Client: The target is a barstar (barnase inhibitor) domain-containing protein from Xanthomonas.

Target sequence: MKNLNVIRKLDGMKKYQKWKESWGNSDLDIFSFLSNEGSPEEALVFCKILFPDFVIFNDLIFLDFRFDEKQVSAWATELGNDMENLQIFVNSVHLYDVFGGYQEDVDDAVFEALAEAVEISWGMILRNKFPSQNFVVNRSSGEHGYGPVVNFYQVFYFD

Starting nanobody sequence: DVQLVESGGGLVQPGGSLRLSCAASGRTFRIDMMGWFRQAPGKEREFIGAINLITGSSYYALSEKGRFTISRDNSKNTLYLQMNSLRPEDTAVYYCAALYLSSTTKEIIIYWGQGTLVTVSS

In silico complex, binder last:
């Protein structure tokens, strides 16, 4: 038997470990945790980041939840009308910002795993929805101590 | 939340070089781009160039003629502007800017430094 992990091992799951210990039951797992403590609406909301909608504007693809035409147009004008660099800027998610209001201490390993999941999902979704286009999907690690970022942009030259 | 302090301005002769620094402090983890602008007396603010902090790629205004180079020091959250072959027309107050696109409001939030004066004069 061979196990294939899609995302990295779930390390640093402090809230889950405390919950499991409070029950004194070694047979509980992450799905027991989800069943007892999970929120379906919160899970569905995060799916909008994993499986985002897109906007096509000036032949460029943007994340719907980051795109506002008025803001994008104002930025382009102020910064020399470079829509490709604007795409790179707009099409990003900062994992710390997604959970900026969350008050409990969360291990950076959790954010890194979430960012990896977003990176994989965006790679698959973009390929599926825009098969004739080429994309770069980047994930920056938390090495600078500020948490991970995932972004994407289109590539227009091909050999 | 984010504070930007420019330094390195001053008087320089035509043809000379100058390196400006911009130190960022505070909630710097929210910054997605940093850039340089300048404003000569009686003129509109002019974009010089920027660097995307996520990708590390820099780009410059189309009017830029290749005399200026933007770089940064990740370990210190410091942005640099190397200016070469300076002309009297480059006399201006130079501003550092840090840019963040809010995930919740979709607004572009710009933090500005106070500026550093560069005078190019014989």
């Amino acid at each position: 038997m061979k196990n294939l992990n899609v995302i990295r091992k779930l390390d640093g799951m402090k809230k889950y470990q405390k919950w499991k210990e409070s029950w004194g039951n070694s047979d509980l797992d992450i799905f027991s945790f989800l069943s007892n403590e999970g929120s379906p609406e919160e899970a569905l909301v995060f799916c909008k980041i994993l499986f985002p909608d897109f906007v096509i504007f000036n032949d460029l693809i943007f994340l719907d939840f980051r795109f506002d035409e008025k803001q994008v147009s104002a930025w382009a004008t102020e910064l020399g009308n470079d829509m490709e660099n604007l795409q790179i800027f707009v099409n990003s998610v900062h994992l710390y910002d997604v959970f900026g209001g969350y008050q409990e201490d969360v291990d950076d390993a959790v954010f890194e795993a979430l960012a990896e999941a977003v990176e994989i999902s965006w790679g698959m979704i973009l390929r599926n929805k825009f098969p004739s286009q080429n994309f770069v999907v980047n994930r920056s690690s938390g090495e600078h101590g500020y948490g991970p970022v995932v972004n994407f942009y289109q590539v227009f030259y091909f050999d | 939340d984010v504070q930007l302090v420019e330094s390195g301005g001053g008087l320089v002769q035509p043809g000379g070089s100058l390196r400006l620094s911009c130190a960022a402090s505070g909630r710097t983890f929210r910054i997605d781009m940093m850039g340089w602008f300048r404003q000569a007396p009686g003129k509109e603010r002019e974009f010089i160039g920027a660097i995307n902090l996520i990708t590390g790629s820099s780009y410059y205004a189309l009017s830029e003629k290749g005399r200026f180079t933007i770089s940064r020091d990740n370990s210190k959250n410091t942005l640099y502007l190397q200016m070469n072959s300076l002309r009297p027309e480059d006399t201006a107050v130079y501003y550092c800017a840090a840019l963040y696109l809010s995930s919740t409001t979709k607004e572009i939030i710009i933090y500005w430094g106070q500026g550093t004066l560069v005078t190019v004069s014989s």

Consultant: The structures and binding changes all come from computed predictions of each variant's interface, not from measurements.

Client: Numbering each chain sequentially, what does K106H+I108Q do in the nanobody's CDR3?

Consultant: It ranks lower than the starting design, which remains the current lead. Neither can be placed reliably on the target, so there are no contacts to explain the difference.

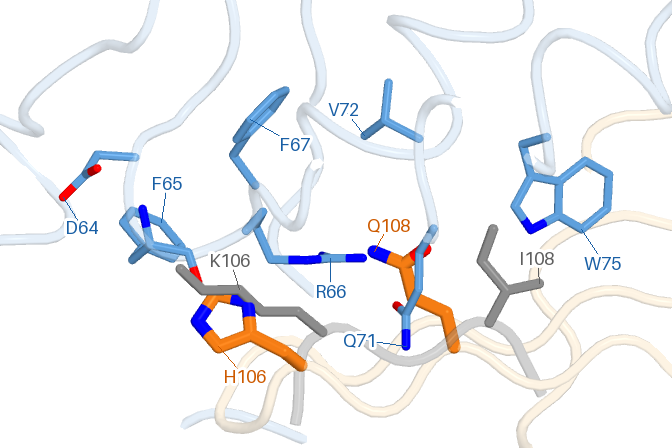
K106H+I108Q near target Asp64, Arg66, Gln71 and Trp75, with old side chains gray, new ones orange and target residues blue. The close-ups each come from a single predicted structure, whose polar contacts are dashed; the text counts only contacts that most of the models share.

Client: What about D32E, in CDR1?

Consultant: The modelled interaction gets stronger, and this mutant becomes the current lead. The nanobody now has a defined position, where its Glu32 forms a salt bridge with target Arg66, hydrogen-bonds to His94 and lies against Phe89 and His94. The extra methylene may help the carboxylate reach both polar partners comfortably.

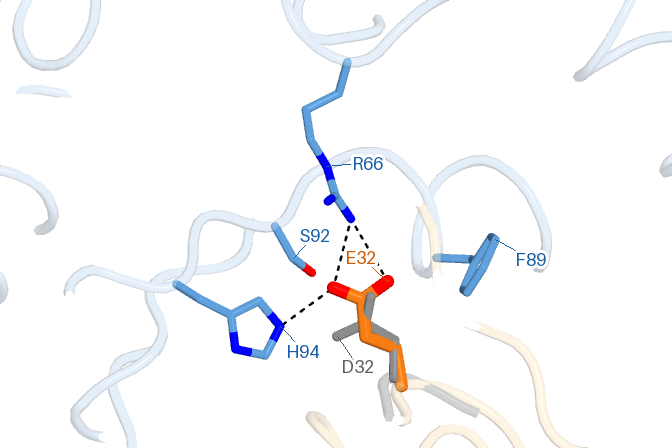
D32E beside target Arg66, Phe89, Ser92 and His94.

Client: And I54T, in CDR2?

Consultant: That is predicted to be strongly deleterious. The binder's Ile54 rests against target Val149 and Asn151, whereas with threonine the whole binding mode becomes uncertain. A smaller, more polar side chain probably covers that patch poorly.

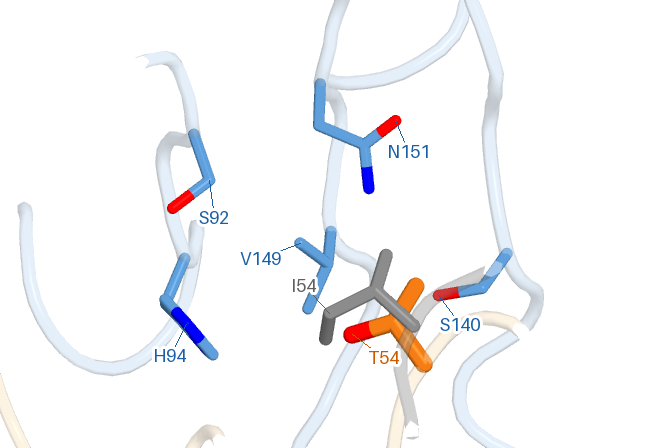
I54T with target Ser140, Val149 and Asn151.

Client: How does I110V fare in CDR3?

Consultant: It ranks higher and joins D32E in the current lead. Both isoleucine and valine touch target Trp75, while the binder's Lys106 loses a hydrogen bond to the backbone of target Phe67. These contacts don't explain the gain.

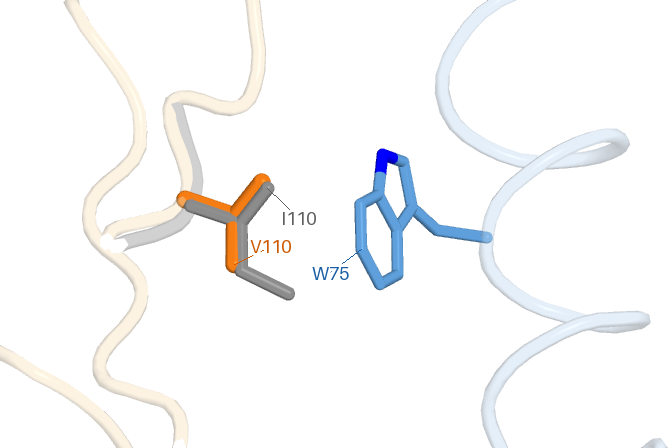
I110V next to target Trp75.

Client: What happens with M33A, in CDR1?

Consultant: It is predicted to destabilize the complex considerably. Alanine still touches target Phe89, as methionine does. Elsewhere, binder Ser75 and Ser103 lose hydrogen bonds to target His144 and Arg66 respectively, though Lys106 regains its bond to target Phe67. A lone methyl group likely fills too little of the space beside the Phe89 ring.

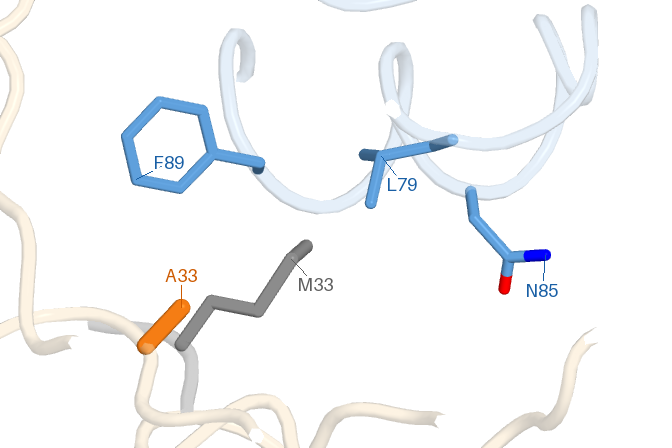
M33A among target Leu79, Asn85 and Phe89.

Client: And Y59E, in CDR2?

Consultant: The modelled interaction gets weaker. The binder's Tyr59 lies against target Asp82 and Asn85. Glutamate gives up the Asn85 contact and brings a negative charge close to Asp82, so repulsion is a plausible cause.

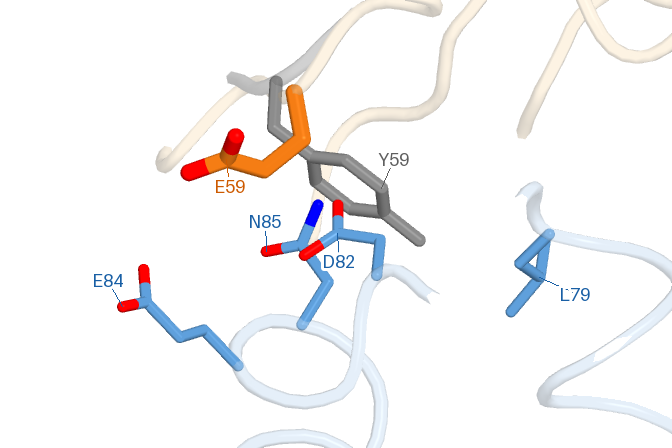
Y59E near target Asp82, Glu84 and Asn85.

Client: What does E32Y+I108N do, across CDR1 and CDR3?

Consultant: This mutant ranks far lower, with no reliable placement on the target. It removes both the carboxylate that pairs with target Arg66 and the hydrocarbon side chain that nestles against target Gln71, Trp75 and Phe89. Either loss could matter, and the pair doesn't separate them.

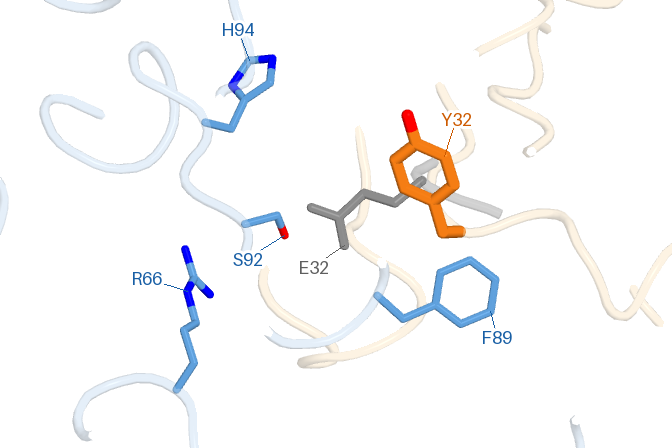
E32Y with target Arg66, Phe89 and His94.

Client: How about T55V+L101I, in CDR2 and CDR3?

Consultant: The modelled interaction gets much stronger, and both replacements enter the current lead. Binder Thr55 only grazes target Ile88, Asn138 and Asn151, while valine, with a methyl in place of the hydroxyl, settles against the nonpolar Ile88. Binder Ile101 keeps leucine's backbone hydrogen bond to target Arg66 and its contacts with Arg66, Phe89 and Val90.

The binder's Met33 also reaches target Leu79, although its Ser75 and Ser103 lose their hydrogen bonds. Better hydrophobic fit may explain the gain, but neither replacement can be credited alone.

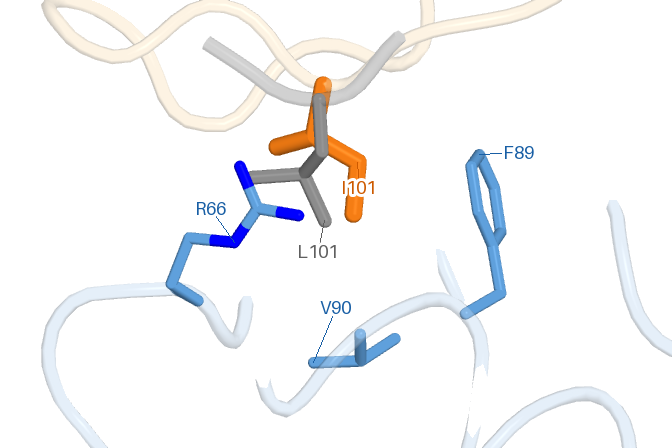
L101I beside target Arg66, Phe89 and Val90.

Client: What about L99V, in CDR3?

Consultant: It is predicted to be deleterious. Valine keeps leucine's contacts with target Trp75 and Phe89, but binder Met33 parts from target Leu79, and binder Tyr59 from target Asp82. Binder Ile54 gains a contact with target Asn151. The shorter side chain may change how the nanobody sits.

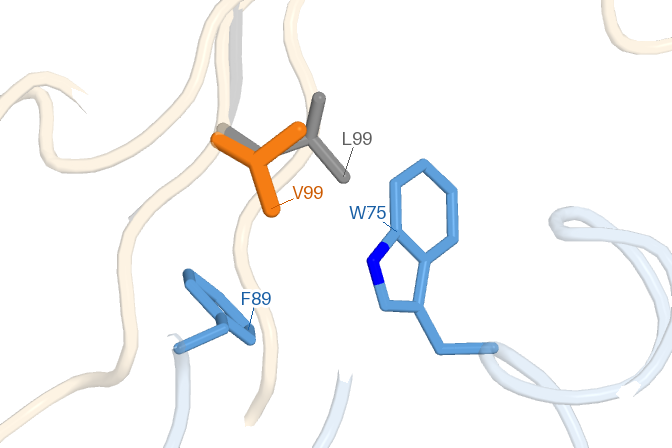
L99V with target Trp75 and Phe89.

Client: And I108Y, in the same loop?

Consultant: It ranks far below the current lead. Tyrosine keeps isoleucine's contacts with target Gln71, Trp75 and Phe89, adds Val72 and Val90, and hydrogen-bonds to the Arg66 backbone. However, the binder's framework Arg72 loses its salt bridge to target Glu143, and its Lys106 no longer rests on target Arg66 and Asp68. The bulky ring may win local contacts at the expense of the wider fit.

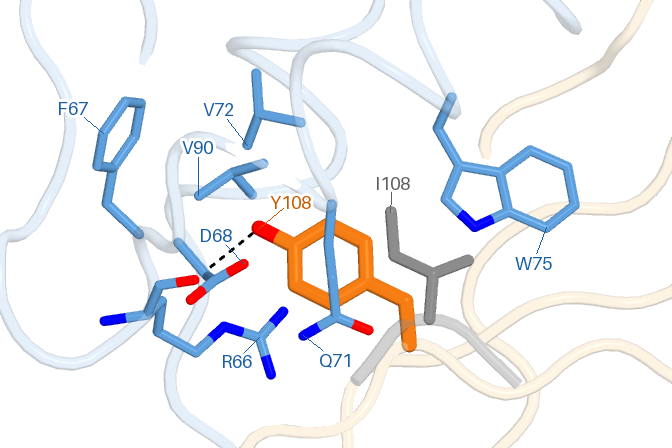
I108Y among target Arg66, Gln71, Val72, Trp75 and Val90.

Client: What does I101V do?

Consultant: The prediction is a greatly destabilized complex. Binder Ile101 fits against target Arg66, Phe89 and Val90, but valine leaves the nanobody without a dependable binding mode. Since leucine and isoleucine both make those contacts, valine is probably one carbon too small.

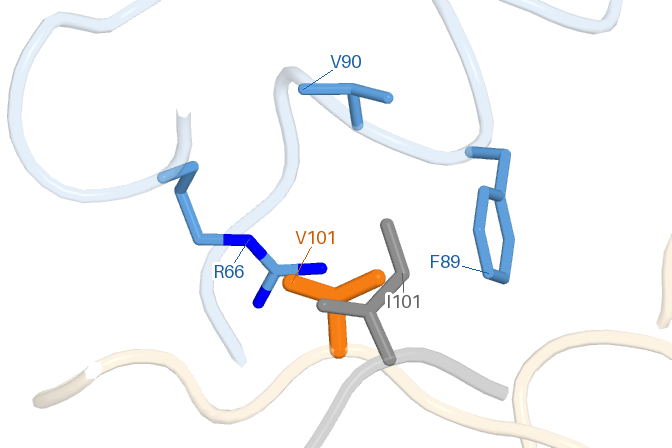
I101V near target Arg66, Phe89 and Val90.

Client: How does V55Y+Y59R fare in CDR2?

Consultant: The modelled interaction gets much weaker. Binder Tyr55 keeps the contact with target Ile88, adds Asn138 and Asn151, and hydrogen-bonds to the latter. Binder Arg59 still touches target Asp82 and Asn85 and forms salt bridges with Asp82 and Glu84. Only binder Met33's contact with target Leu79 disappears, so the contacts don't readily explain the drop, and neither replacement can be singled out.

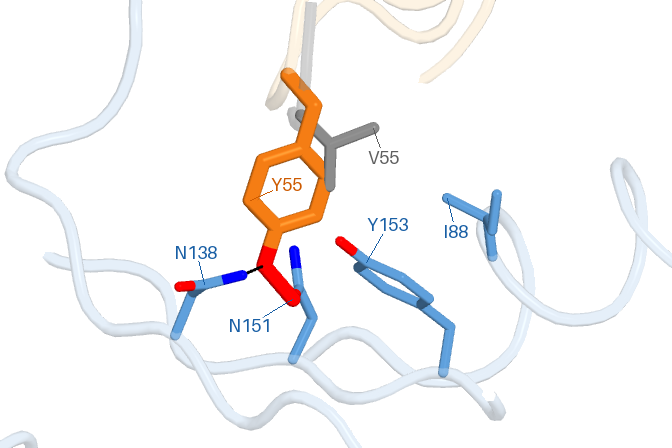
V55Y beside target Ile88, Asn138, Asn151 and Tyr153.

Client: What about I108L?

Consultant: That mutant ranks lower. Leucine keeps the backbone hydrogen bond to target Gln71 and still meets Trp75 and Phe89, but both it and neighbouring Glu107 stop packing against Gln71. New contacts from binder Ile54 and Lys106 apparently don't compensate. Isoleucine's branch, closer to the backbone, may suit this spot better.

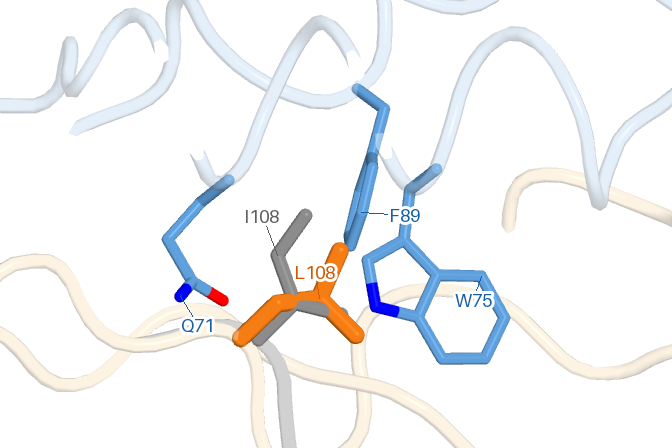
I108L with target Gln71, Trp75 and Phe89.

Client: And E32N, in CDR1?

Consultant: It is predicted to be highly deleterious, and the nanobody's position becomes uncertain. Asparagine is shorter than glutamate and uncharged, so it cannot keep the salt bridge to target Arg66 and may struggle to reach His94.

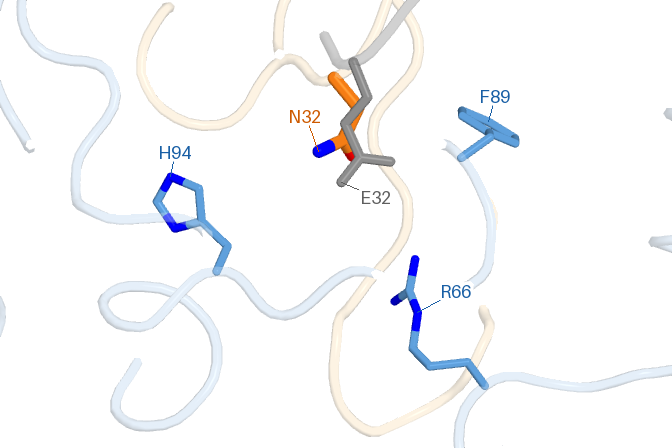
E32N near target Arg66, Phe89 and His94.

Client: What does E32D, restoring the starting residue, do in the current lead?

Consultant: It ranks far lower. Here aspartate makes the same kinds of contact as glutamate with target Arg66, Phe89 and His94. Yet binder Ile54 shifts from target Val149 to Asn151, binder Arg72 loses target Glu143, and binder Glu107 loses target Gln71. Reaching the same partners with a shorter side chain may pull the rest of the interface out of register.

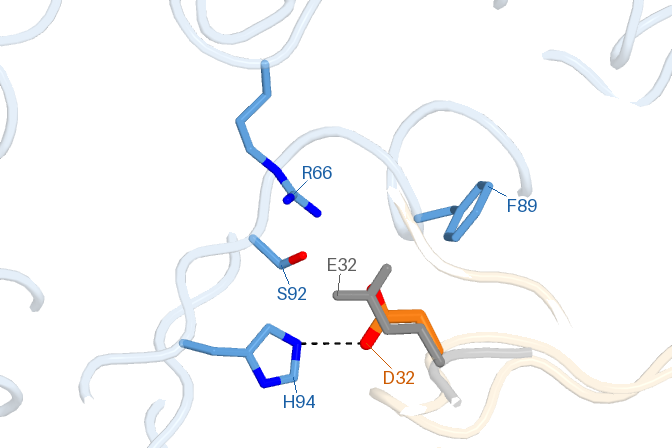
E32D beside target Arg66, Phe89, Ser92 and His94.

Client: How about E32L?

Consultant: The modelled interaction becomes far weaker, and no trustworthy arrangement emerges. Leucine could in principle lie against target Phe89, but it offers neither glutamate's charge for Arg66 nor its hydrogen bond to His94.

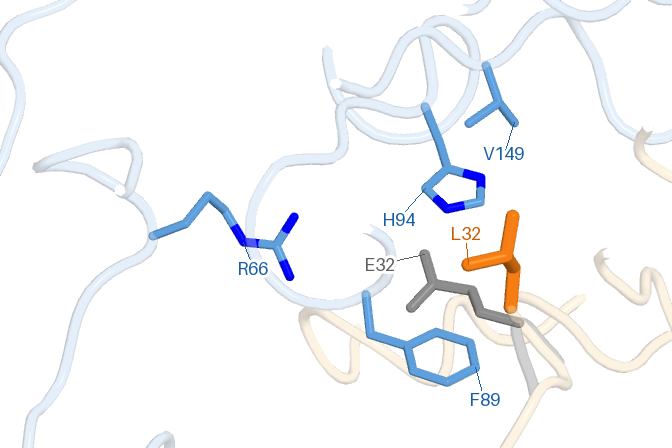
E32L with target Arg66, Phe89, His94 and Val149.

Client: And E32Q?

Consultant: This replacement is predicted to destabilize the complex severely. Glutamine touches target Phe89 and hydrogen-bonds to Arg66 and Ser92, but the salt bridge and His94 contacts are gone. Binder Ile54 and Glu107 also lose target Val149 and Gln71 respectively. Because glutamine nearly matches glutamate in size, this suggests that charge matters as well as length.

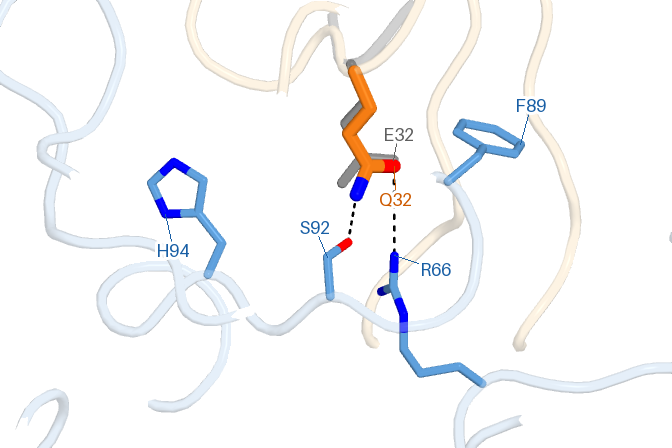
E32Q among target Arg66, Phe89, Ser92 and His94.

Client: What happens with Y59L+I108M, in CDR2 and CDR3?

Consultant: The pair ranks far lower. Binder Leu59 keeps target Asn85 but loses Asp82, while binder Met108 retains isoleucine's contacts and adds target Val72. The binder's framework Phe37 picks up target Glu78, and its Met33 loses target Leu79. Losing the tyrosine ring or introducing a more flexible side chain could be costly, but their effects can't be separated here.

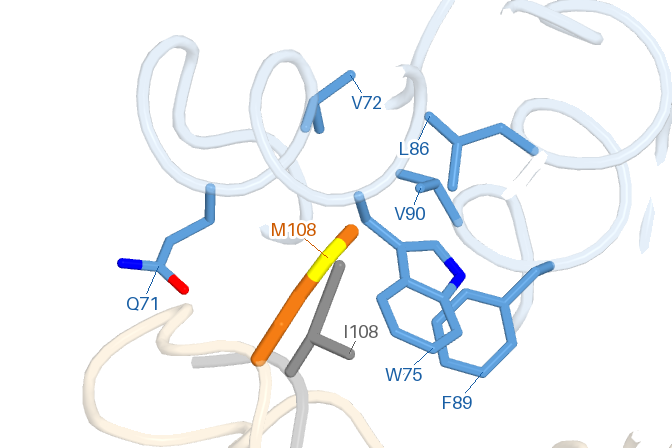
I108M near target Gln71, Val72, Trp75 and Phe89.

Client: Which design ranks highest overall?

Consultant: The one carrying D32E+T55V+L101I+I110V. It ranks far above the start and has a confidently predicted interface.

Its sequence is: DVQLVESGGGLVQPGGSLRLSCAASGRTFRIEMMGWFRQAPGKEREFIGAINLIVGSSYYALSEKGRFTISRDNSKNTLYLQMNSLRPEDTAVYYCAALYISSTTKEIIVYWGQGTLVTVSS

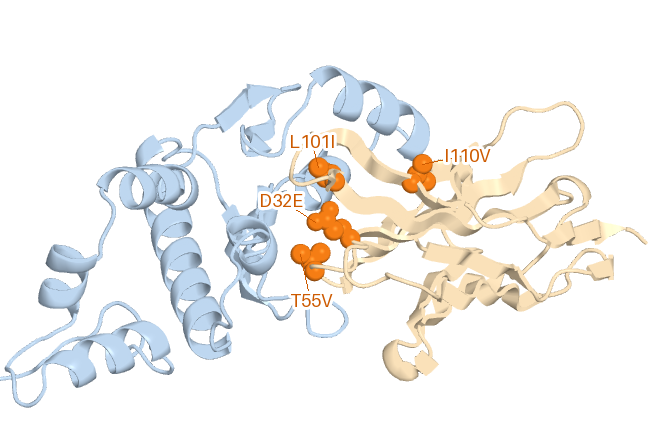
The whole final complex, with the target pale blue, the binder pale orange and side chains that differ from the start as orange spheres.

Client: So what does this target want from a binder?

Consultant: The predictions favor glutamate at binder position 32, with the charge and reach to engage target Arg66 and His94. Shorter, neutral and hydrophobic alternatives all rank far lower.

They also favor closely fitted hydrophobic side chains around target Trp75 and Phe89, supplied by binder Met33, Leu99, Ile101, Ile108 and Val110. In CDR2, the preferred design sets Ile54 against target Val149, Val55 against target Ile88, and Tyr59 against target Asp82 and Asn85. The gain from introducing Val55 and Ile101 is seen only as a pair.

The predictions argue against shrinking binder positions 33, 99 or 101, putting a small polar residue at 54, placing an acid at 59, or changing isoleucine's shape at 108. Extra contacts alone are a poor guide, since mutants with larger side chains can add hydrogen bonds or salt bridges and still weaken the modelled interaction.